Shaping a minibinder for an archaeal DUF1894 protein

The target is a DUF1894 domain-containing protein from Archaea, possibly just one domain of it: MDIRLSRPCIEDPTRYIAECHIGKKVSIEKLCGILRNINAKELKCSINLGVARFELEGRSVMIYQSGRVDIRRIRTTDEASDMMNRIIRLIENAL

The starting design is a helical minibinder of 77 residues: MSKKERKEYKKEVVEFGIELAKIMGNLRLYNLVKRLLKKALKNGTPEQAKKLWHKIVEIDNNGDFTEDQIKEIEKLQ

The two are predicted to dock like this:
């Protein structure tokens, strides 16, 4: 799993945006079905743009059909890895 | 696409464009992306706005925007 912590968050420059890549394409239609079924917070979906946004454990998550994932307010690569593992398990059926 | 669906699609492009700009973390690039998306939505089709969105995401995946990449974005309209 490829993780980059190179971009500080505008709202809190002591935290980073973790850019992660699943390595597989994501079905945004299936992803959004999963997220709606669990009542994910702050859910916004666009099948047309191939992207979804939601909140997980107080952090904003963007998932792209390419398999790119952006997670905001991350401090360390270990935090990013833990969040990515939770996200992958959550969305497994959309992969 | 109906007029209602087209209006909602344009709203989505602006909202996700703003979210992507927050990820970029650079005010100059944020304003550039916002201007280009608004221009594409005002004068273009949803398909053109979708192409612009994907091109910006592609350039952003490579890290910092270069002068040439900024010029590429400006050409998409």
């Amino acid at each position: 799993m490829d993780i980059r912590l190179s971009r500080p968050c505008i709202e809190d420059p002591t935290r980073y945006i973790a850019e992660c890549h699943i390595g597989k394409k994501v079905s945004i239609e299936k992803l959004c079905g999963i997220l709606r079924n669990i009542n994910a917070k702050e859910l916004k979906c666009s099948i047309n743009l191939g992207v979804a946004r939601f909140e997980l454990e107080g952090r904003s998550v963007m998932i792209y059909q390419s398999g790119r994932v952006d997670i905001r307010r991350i401090r360390t690569t270990d935090e990013a890895s833990d969040m990515m593992n939770r996200i992958i398990r959550l969305i497994e059926n959309a992969l | 696409m109906s007029k209602k669906e087209r209006k909602e699609y344009k709203k989505e492009v602006v909202e996700f464009g703003i979210e992507l700009a927050k990820i970029m973390g650079n005010l100059r690039l944020y304003n550039l992306v916002k201007r280009l998306l608004k221009k594409a939505l005002k004068n273009g089709t949803p398909e053109q706005a979708k192409k612009l969105w994907h091109k910006i995401v592609e350039i952003d995946n490579n890290g910092d925007f270069t002068e040439d990449q900024i010029k590429e974005i400006e050409k998409l309209q």

The site lies mostly on the target's strands, with some neighboring loops. It combines hydrophobic and aromatic residues (I10, I17, L49, V51, M62 and Y64) with charged ones (R7, K44, R53, R68, D70 and R72). However reasonable they look, the structures and binding effects here are computed, not measured. Each design makes substitutions in the best design so far and is compared with it.

What does E12S+N61H do to the starting design? Binder E12, in helix 1, rests against target S46 and hydrogen-bonds to it, and N61, in helix 3, does the same with target R68. The pair is predicted to be harmful. The binder can no longer be placed reliably on the target. Lost hydrogen bonds could be responsible, but neither substitution can be singled out.

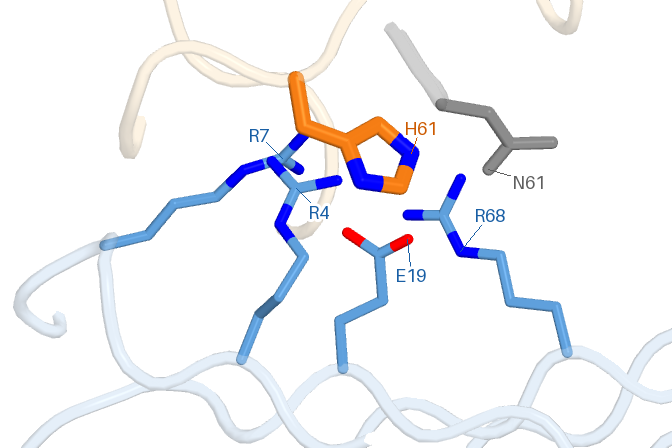
N61H, overlaid on the earlier design's pose near target R4, R7, E19 and R68, with the old side chain gray, the new one orange and target residues blue. Here and below, any dashes link polar atoms that lie close in one sampled model; the description keeps to bonds found in a majority of the models.

How does E12L+Q69K fare? It also replaces the glutamate bonded to target S46, along with a helix 4 glutamine that has no lasting target contact. This design is computed to be favorable and becomes the best design so far. L12 lies against target K44, while K69 sits near the like charge of target R7. Leucine may suit the hydrocarbon stem of the target lysine, though the credit belongs to the pair.

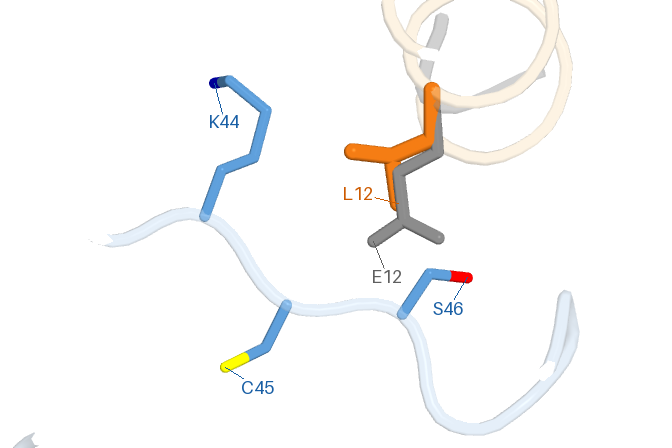
E12L beside target K44, C45 and S46.

What happens with G25F, at a loop glycine that only grazes target R7, P8 and I10? The substitution is predicted to be harmful. The new ring leans on target P8, and binder K69 is no longer near target R7. The loop may need glycine's small size or backbone freedom more than it needs an added contact.

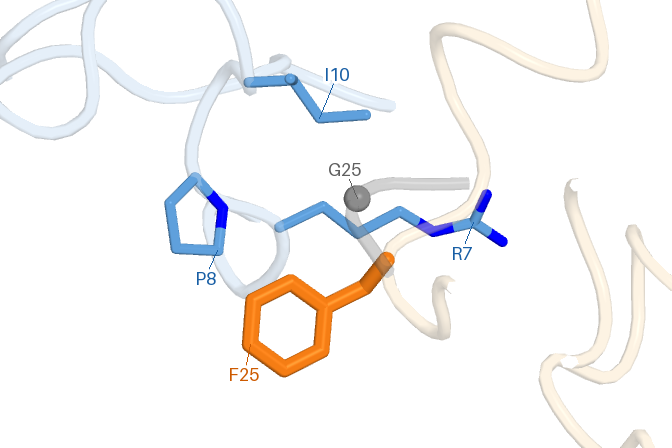
G25F with target R7, P8 and I10.

Does G44A matter, in a binder loop that has no steady contact with the target? It is computed to be strongly favorable and is carried forward with E12L+Q69K. Alanine makes no steady contact either, so the interface does not explain the gain. Because alanine restricts the backbone more than glycine does, it may stabilize the binder's own fold.

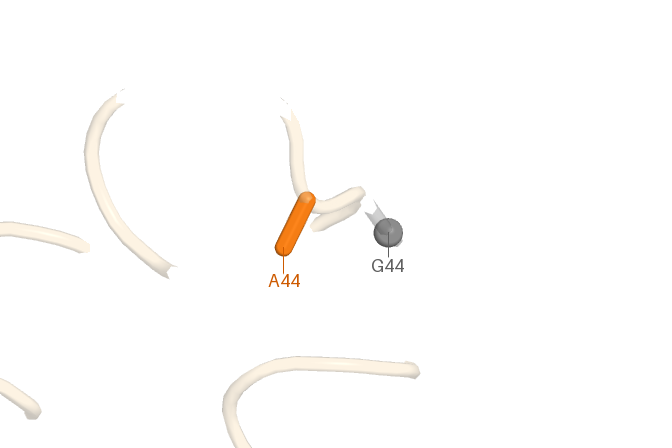
G44A, with no target residue close enough to draw.

What comes of Y30M+H54I? Binder Y30, in helix 2, sits against target I10, and H54, in helix 3, brushes target N48 and L49. Together the substitutions are predicted to be very harmful. Neither new side chain holds a target contact, binder F16 and I23 both lose target M62, and binder K22 leaves the vicinity of target R72. These distant changes suggest that helix 1 shifts, though either substitution could be the cause.

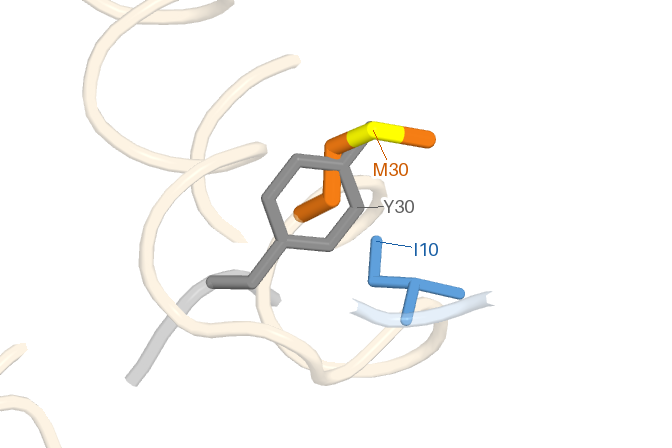
Y30M and target I10.

How about A21I+L27F, which enlarges residues in helices 1 and 2 that each lightly touch target I10? The result is computed to be strongly unfavorable. F27 meets target C9 and I10, while I21 has no lasting contact. Binder E19 gains a backbone hydrogen bond with target R72, but binder D60 loses one with target R7. Binder I23 also parts from target M62, and binder K22 from target R72. The combined bulk may change how the binder sits.

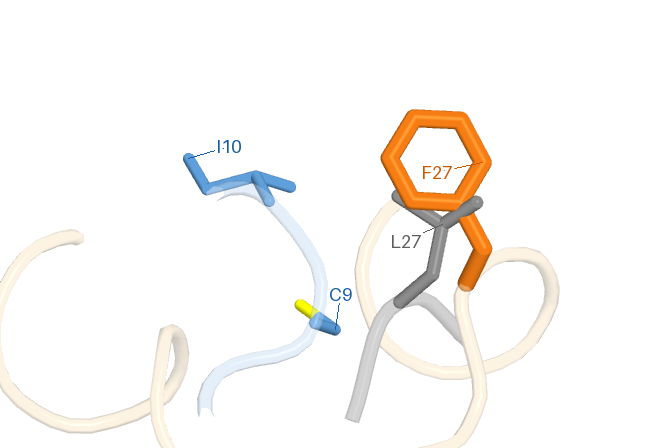
L27F next to target C9 and I10.

What is the effect of lengthening an acid with D60E? Binder D60, in helix 3, forms salt bridges with target R7 and R68 and a backbone hydrogen bond with R7. The change is predicted to be very harmful. E60 keeps only the bridge to R68. Binder D64 loses its salt bridge with target R4, binder I23 loses target M62, and binder K69 moves away from target R7. Since the charge is unchanged, aspartate's shorter reach probably fits these arginines better.

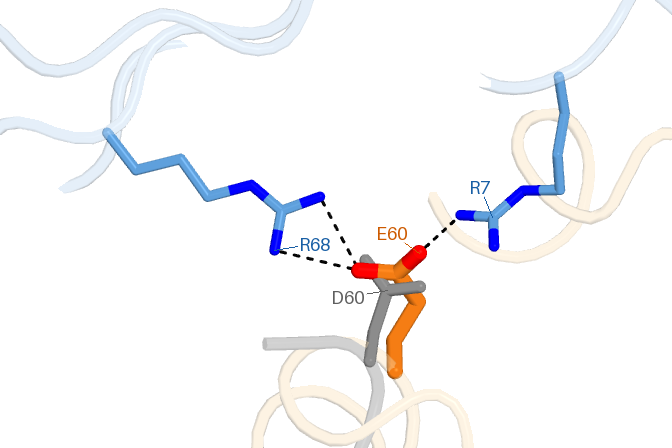
D60E with target R7 and R68.

What does H54F do on its own, replacing the histidine that skims target N48 and L49? It is computed to be unfavorable. F54 settles against target L49 and binder V57 gains contact with target Y64, but binder D64 loses its bridge to target R4 and binder K69 leaves target R7. Histidine's polar ring may suit this spot better than a purely hydrophobic side chain.

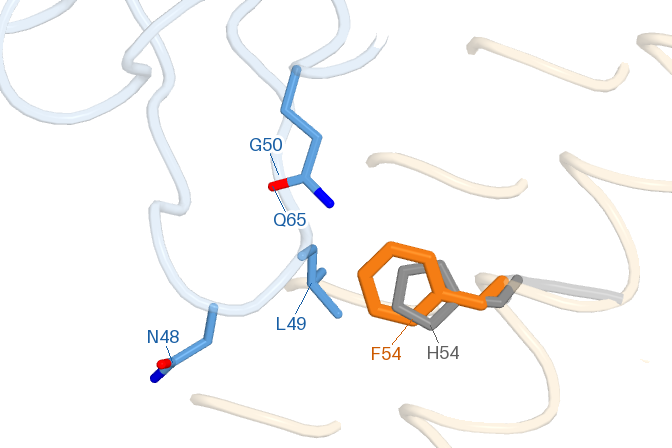
H54F near target N48, L49, G50 and Q65.

How does the design respond to E19N? Binder E19, in helix 1, forms salt bridges with target R53 and R72 and lies against target M62. This substitution is predicted to be very harmful, and the modelled complex is too uncertain to show new contacts. Asparagine is shorter and neutral, so the likely cost is the lost pairing with the arginines.

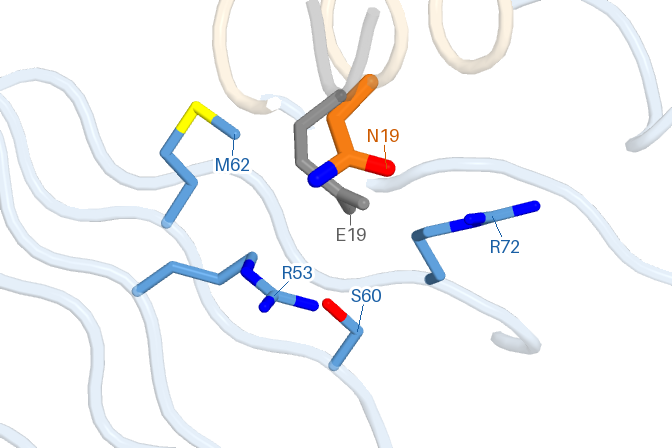
E19N with target R53, S60, M62 and R72.

What follows from K22W+H54M? Binder K22, in helix 1, lies against target R72 despite their like charges, and H54 has only light contact with target N48 and L49. The combination is computed to be unfavorable. W22 touches target I10, E11 and R72 and hydrogen-bonds to E11, while M54 makes no steady contact. Binder E19 loses its bridge to target R72, binder I23 its backbone hydrogen bond to target R7, and binder Y30 its contact with target I10. Tryptophan may displace useful neighbors, but losing the histidine could also contribute.

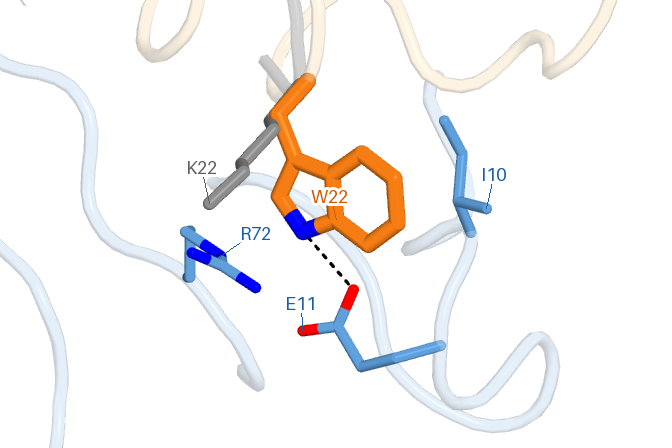
K22W beside target I10, E11 and R72.

What about K50L, at a helix 3 lysine that just reaches target N48 and L49? Leucine here is predicted to be harmful. It rests on target L49, while binder D64 loses its salt bridge with target R4. Added hydrophobic contact with L49 seems too little to offset what changes elsewhere.

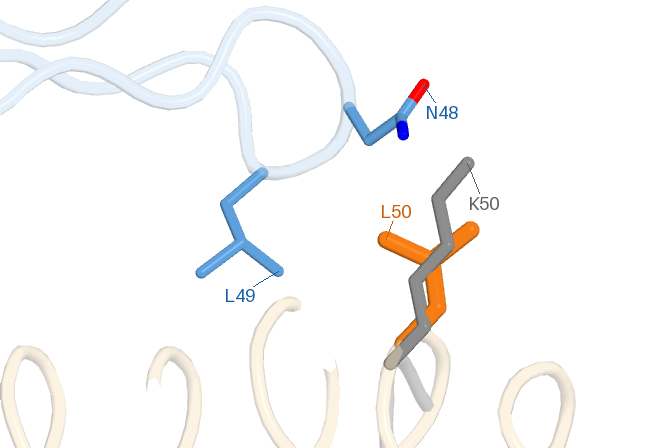
K50L with target N48 and L49.

Where does V13A+N61K lead? Binder V13, in helix 1, sits against target L49, and N61 hydrogen-bonds to target R68. This design is computed to be strongly unfavorable, with no dependable placement on the target. Alanine may leave a gap beside the target leucine, and lysine may repel the target arginine, but their effects cannot be separated.

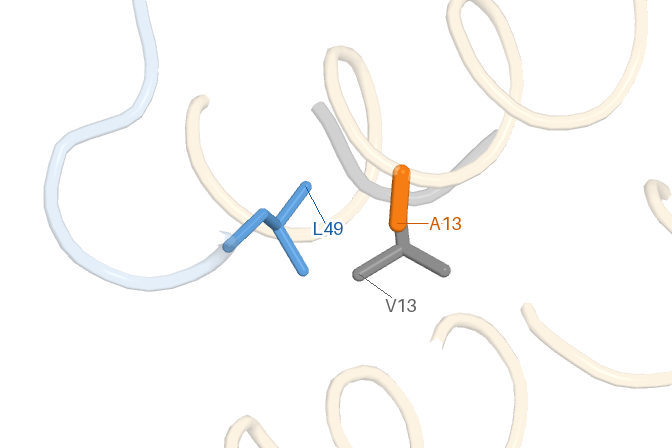
V13A and target L49.

Does G25L behave differently from the phenylalanine tried earlier? The glycine now makes glancing contact with target R7, P8, I10 and I17. Leucine is predicted to be very harmful, and the binder's position becomes uncertain. Both an aromatic and an aliphatic side chain do worse than glycine, which suggests a tight space or a backbone shape that larger residues adopt poorly.

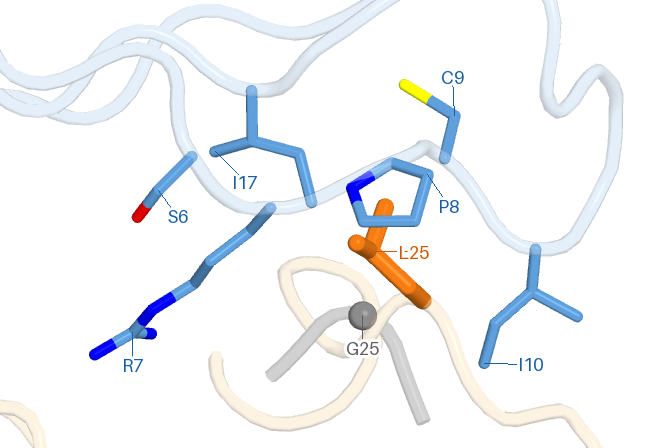
G25L, overlaid on the earlier design's pose near target S6, R7, P8, C9, I10 and I17.

What does M24F bring, at a helix 1 methionine that only brushes target R7? The substitution is computed to be strongly unfavorable. F24 merely grazes target R7 and I10. Binder K22 gains a salt bridge with target E11, but binder I23 loses target M62, binder D60 its backbone hydrogen bond to target R7, and binder D64 its bridge to target R4. The rigid ring may disturb packing that flexible methionine accommodates.

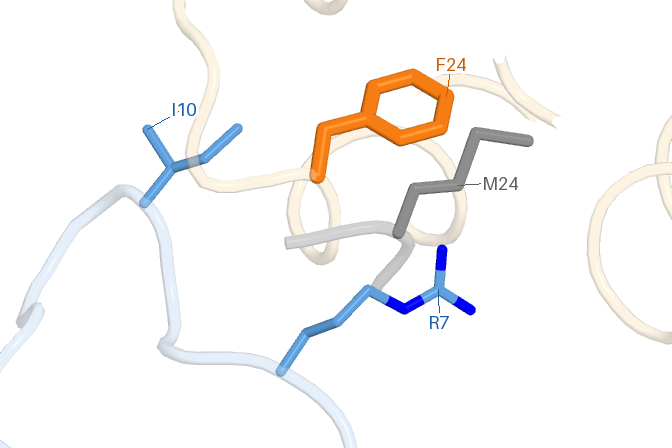
M24F near target R7 and I10.

How does N26V+W53L turn out? Binder N26, in a loop, lightly touches target I10, while W53, in helix 3, covers target L49, V51 and Y64 and hydrogen-bonds to the backbone of L49. The pair is predicted to be very harmful, and no reliable arrangement of the complex emerges. Leucine has neither tryptophan's broad surface nor its ring NH, which is a plausible cause, although valine could also strain the loop.

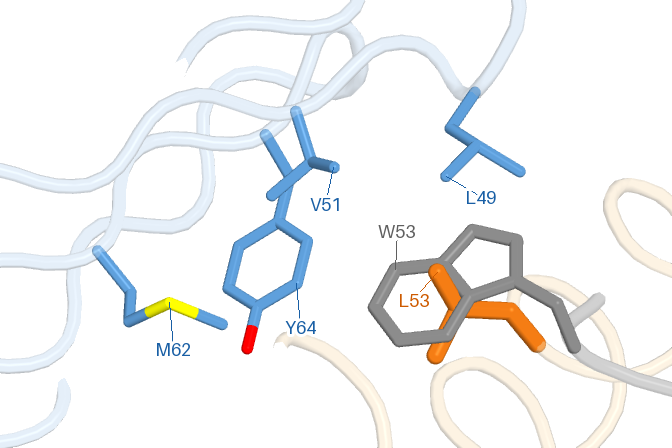
W53L with target L49, V51, M62 and Y64.

What happens when K50E reverses the charge of the lysine that skims target N48 and L49? The substitution is predicted to be very helpful and is kept. E50 lies against target L49, and binder H54 now rests on L49 too and hydrogen-bonds to the backbone of target N48. Binder Y9 loses target N48, and binder D60 its backbone hydrogen bond to target R7. Leucine at position 50 also reaches target L49 yet does worse, so that contact alone is an unlikely explanation. Glutamate forms no salt bridge with the target, but it may help orient binder H54 or suit the site's generally positive charge.

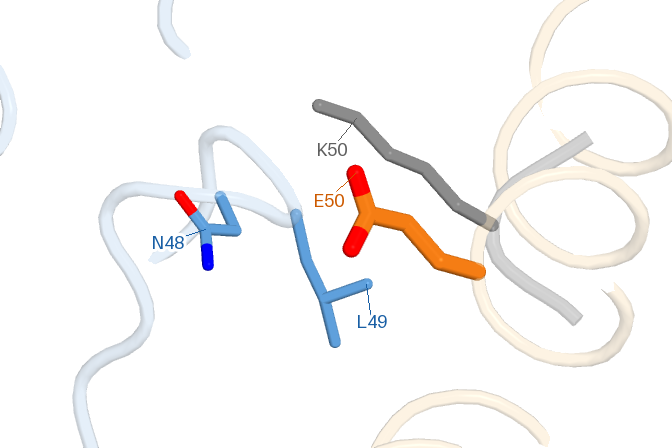
K50E with target N48 and L49.

The best design overall carries E12L+G44A+K50E+Q69K and is computed to be far more favorable than the start, with a confidently modelled interface: MSKKERKEYKKLVVEFGIELAKIMGNLRLYNLVKRLLKKALKNATPEQAEKLWHKIVEIDNNGDFTEDKIKEIEKLQ

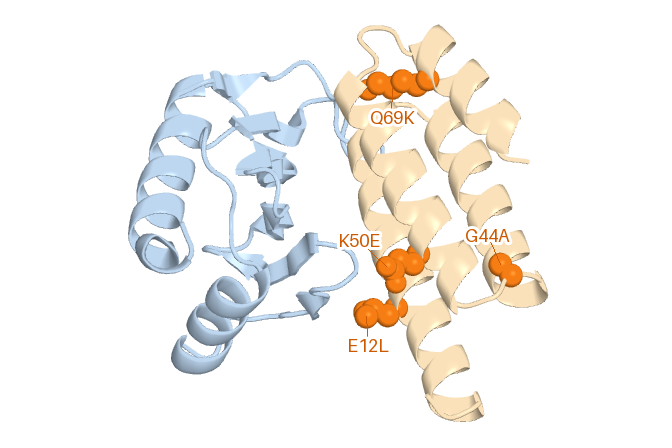
The whole final complex, with the target pale blue, the binder pale orange and the side chains that differ from the start as orange spheres.

The predictions favor a binder with a hydrophobic center. Binder V13 supplies a branched side chain for target L49, and the aromatic F16 spans target K44, C45, L49, V51 and M62. Binder I23 meets target I17, M62 and D70, and binder Y30 covers target I10. Binder W53 and V57 lie against target Y64, while W53 and H54 offer rings that can hydrogen-bond to the target backbone at L49 and N48. Several of these roles rest on modelled contacts or paired substitutions alone.

Around that center, the predictions favor acids facing the target's basic residues: binder E15 for target K44, binder E19 for target R53 and R72, and the short binder D60 for target R7 and R68, with the neutral binder N61 also bonding to R68. They also favor glutamate at binder position 50, alanine at 44 and glycine at 25. They weigh against neutralizing and shortening position 19, lengthening position 60, adding bulk around positions 21 to 27, and gaining hydrophobic contact at the expense of existing salt bridges.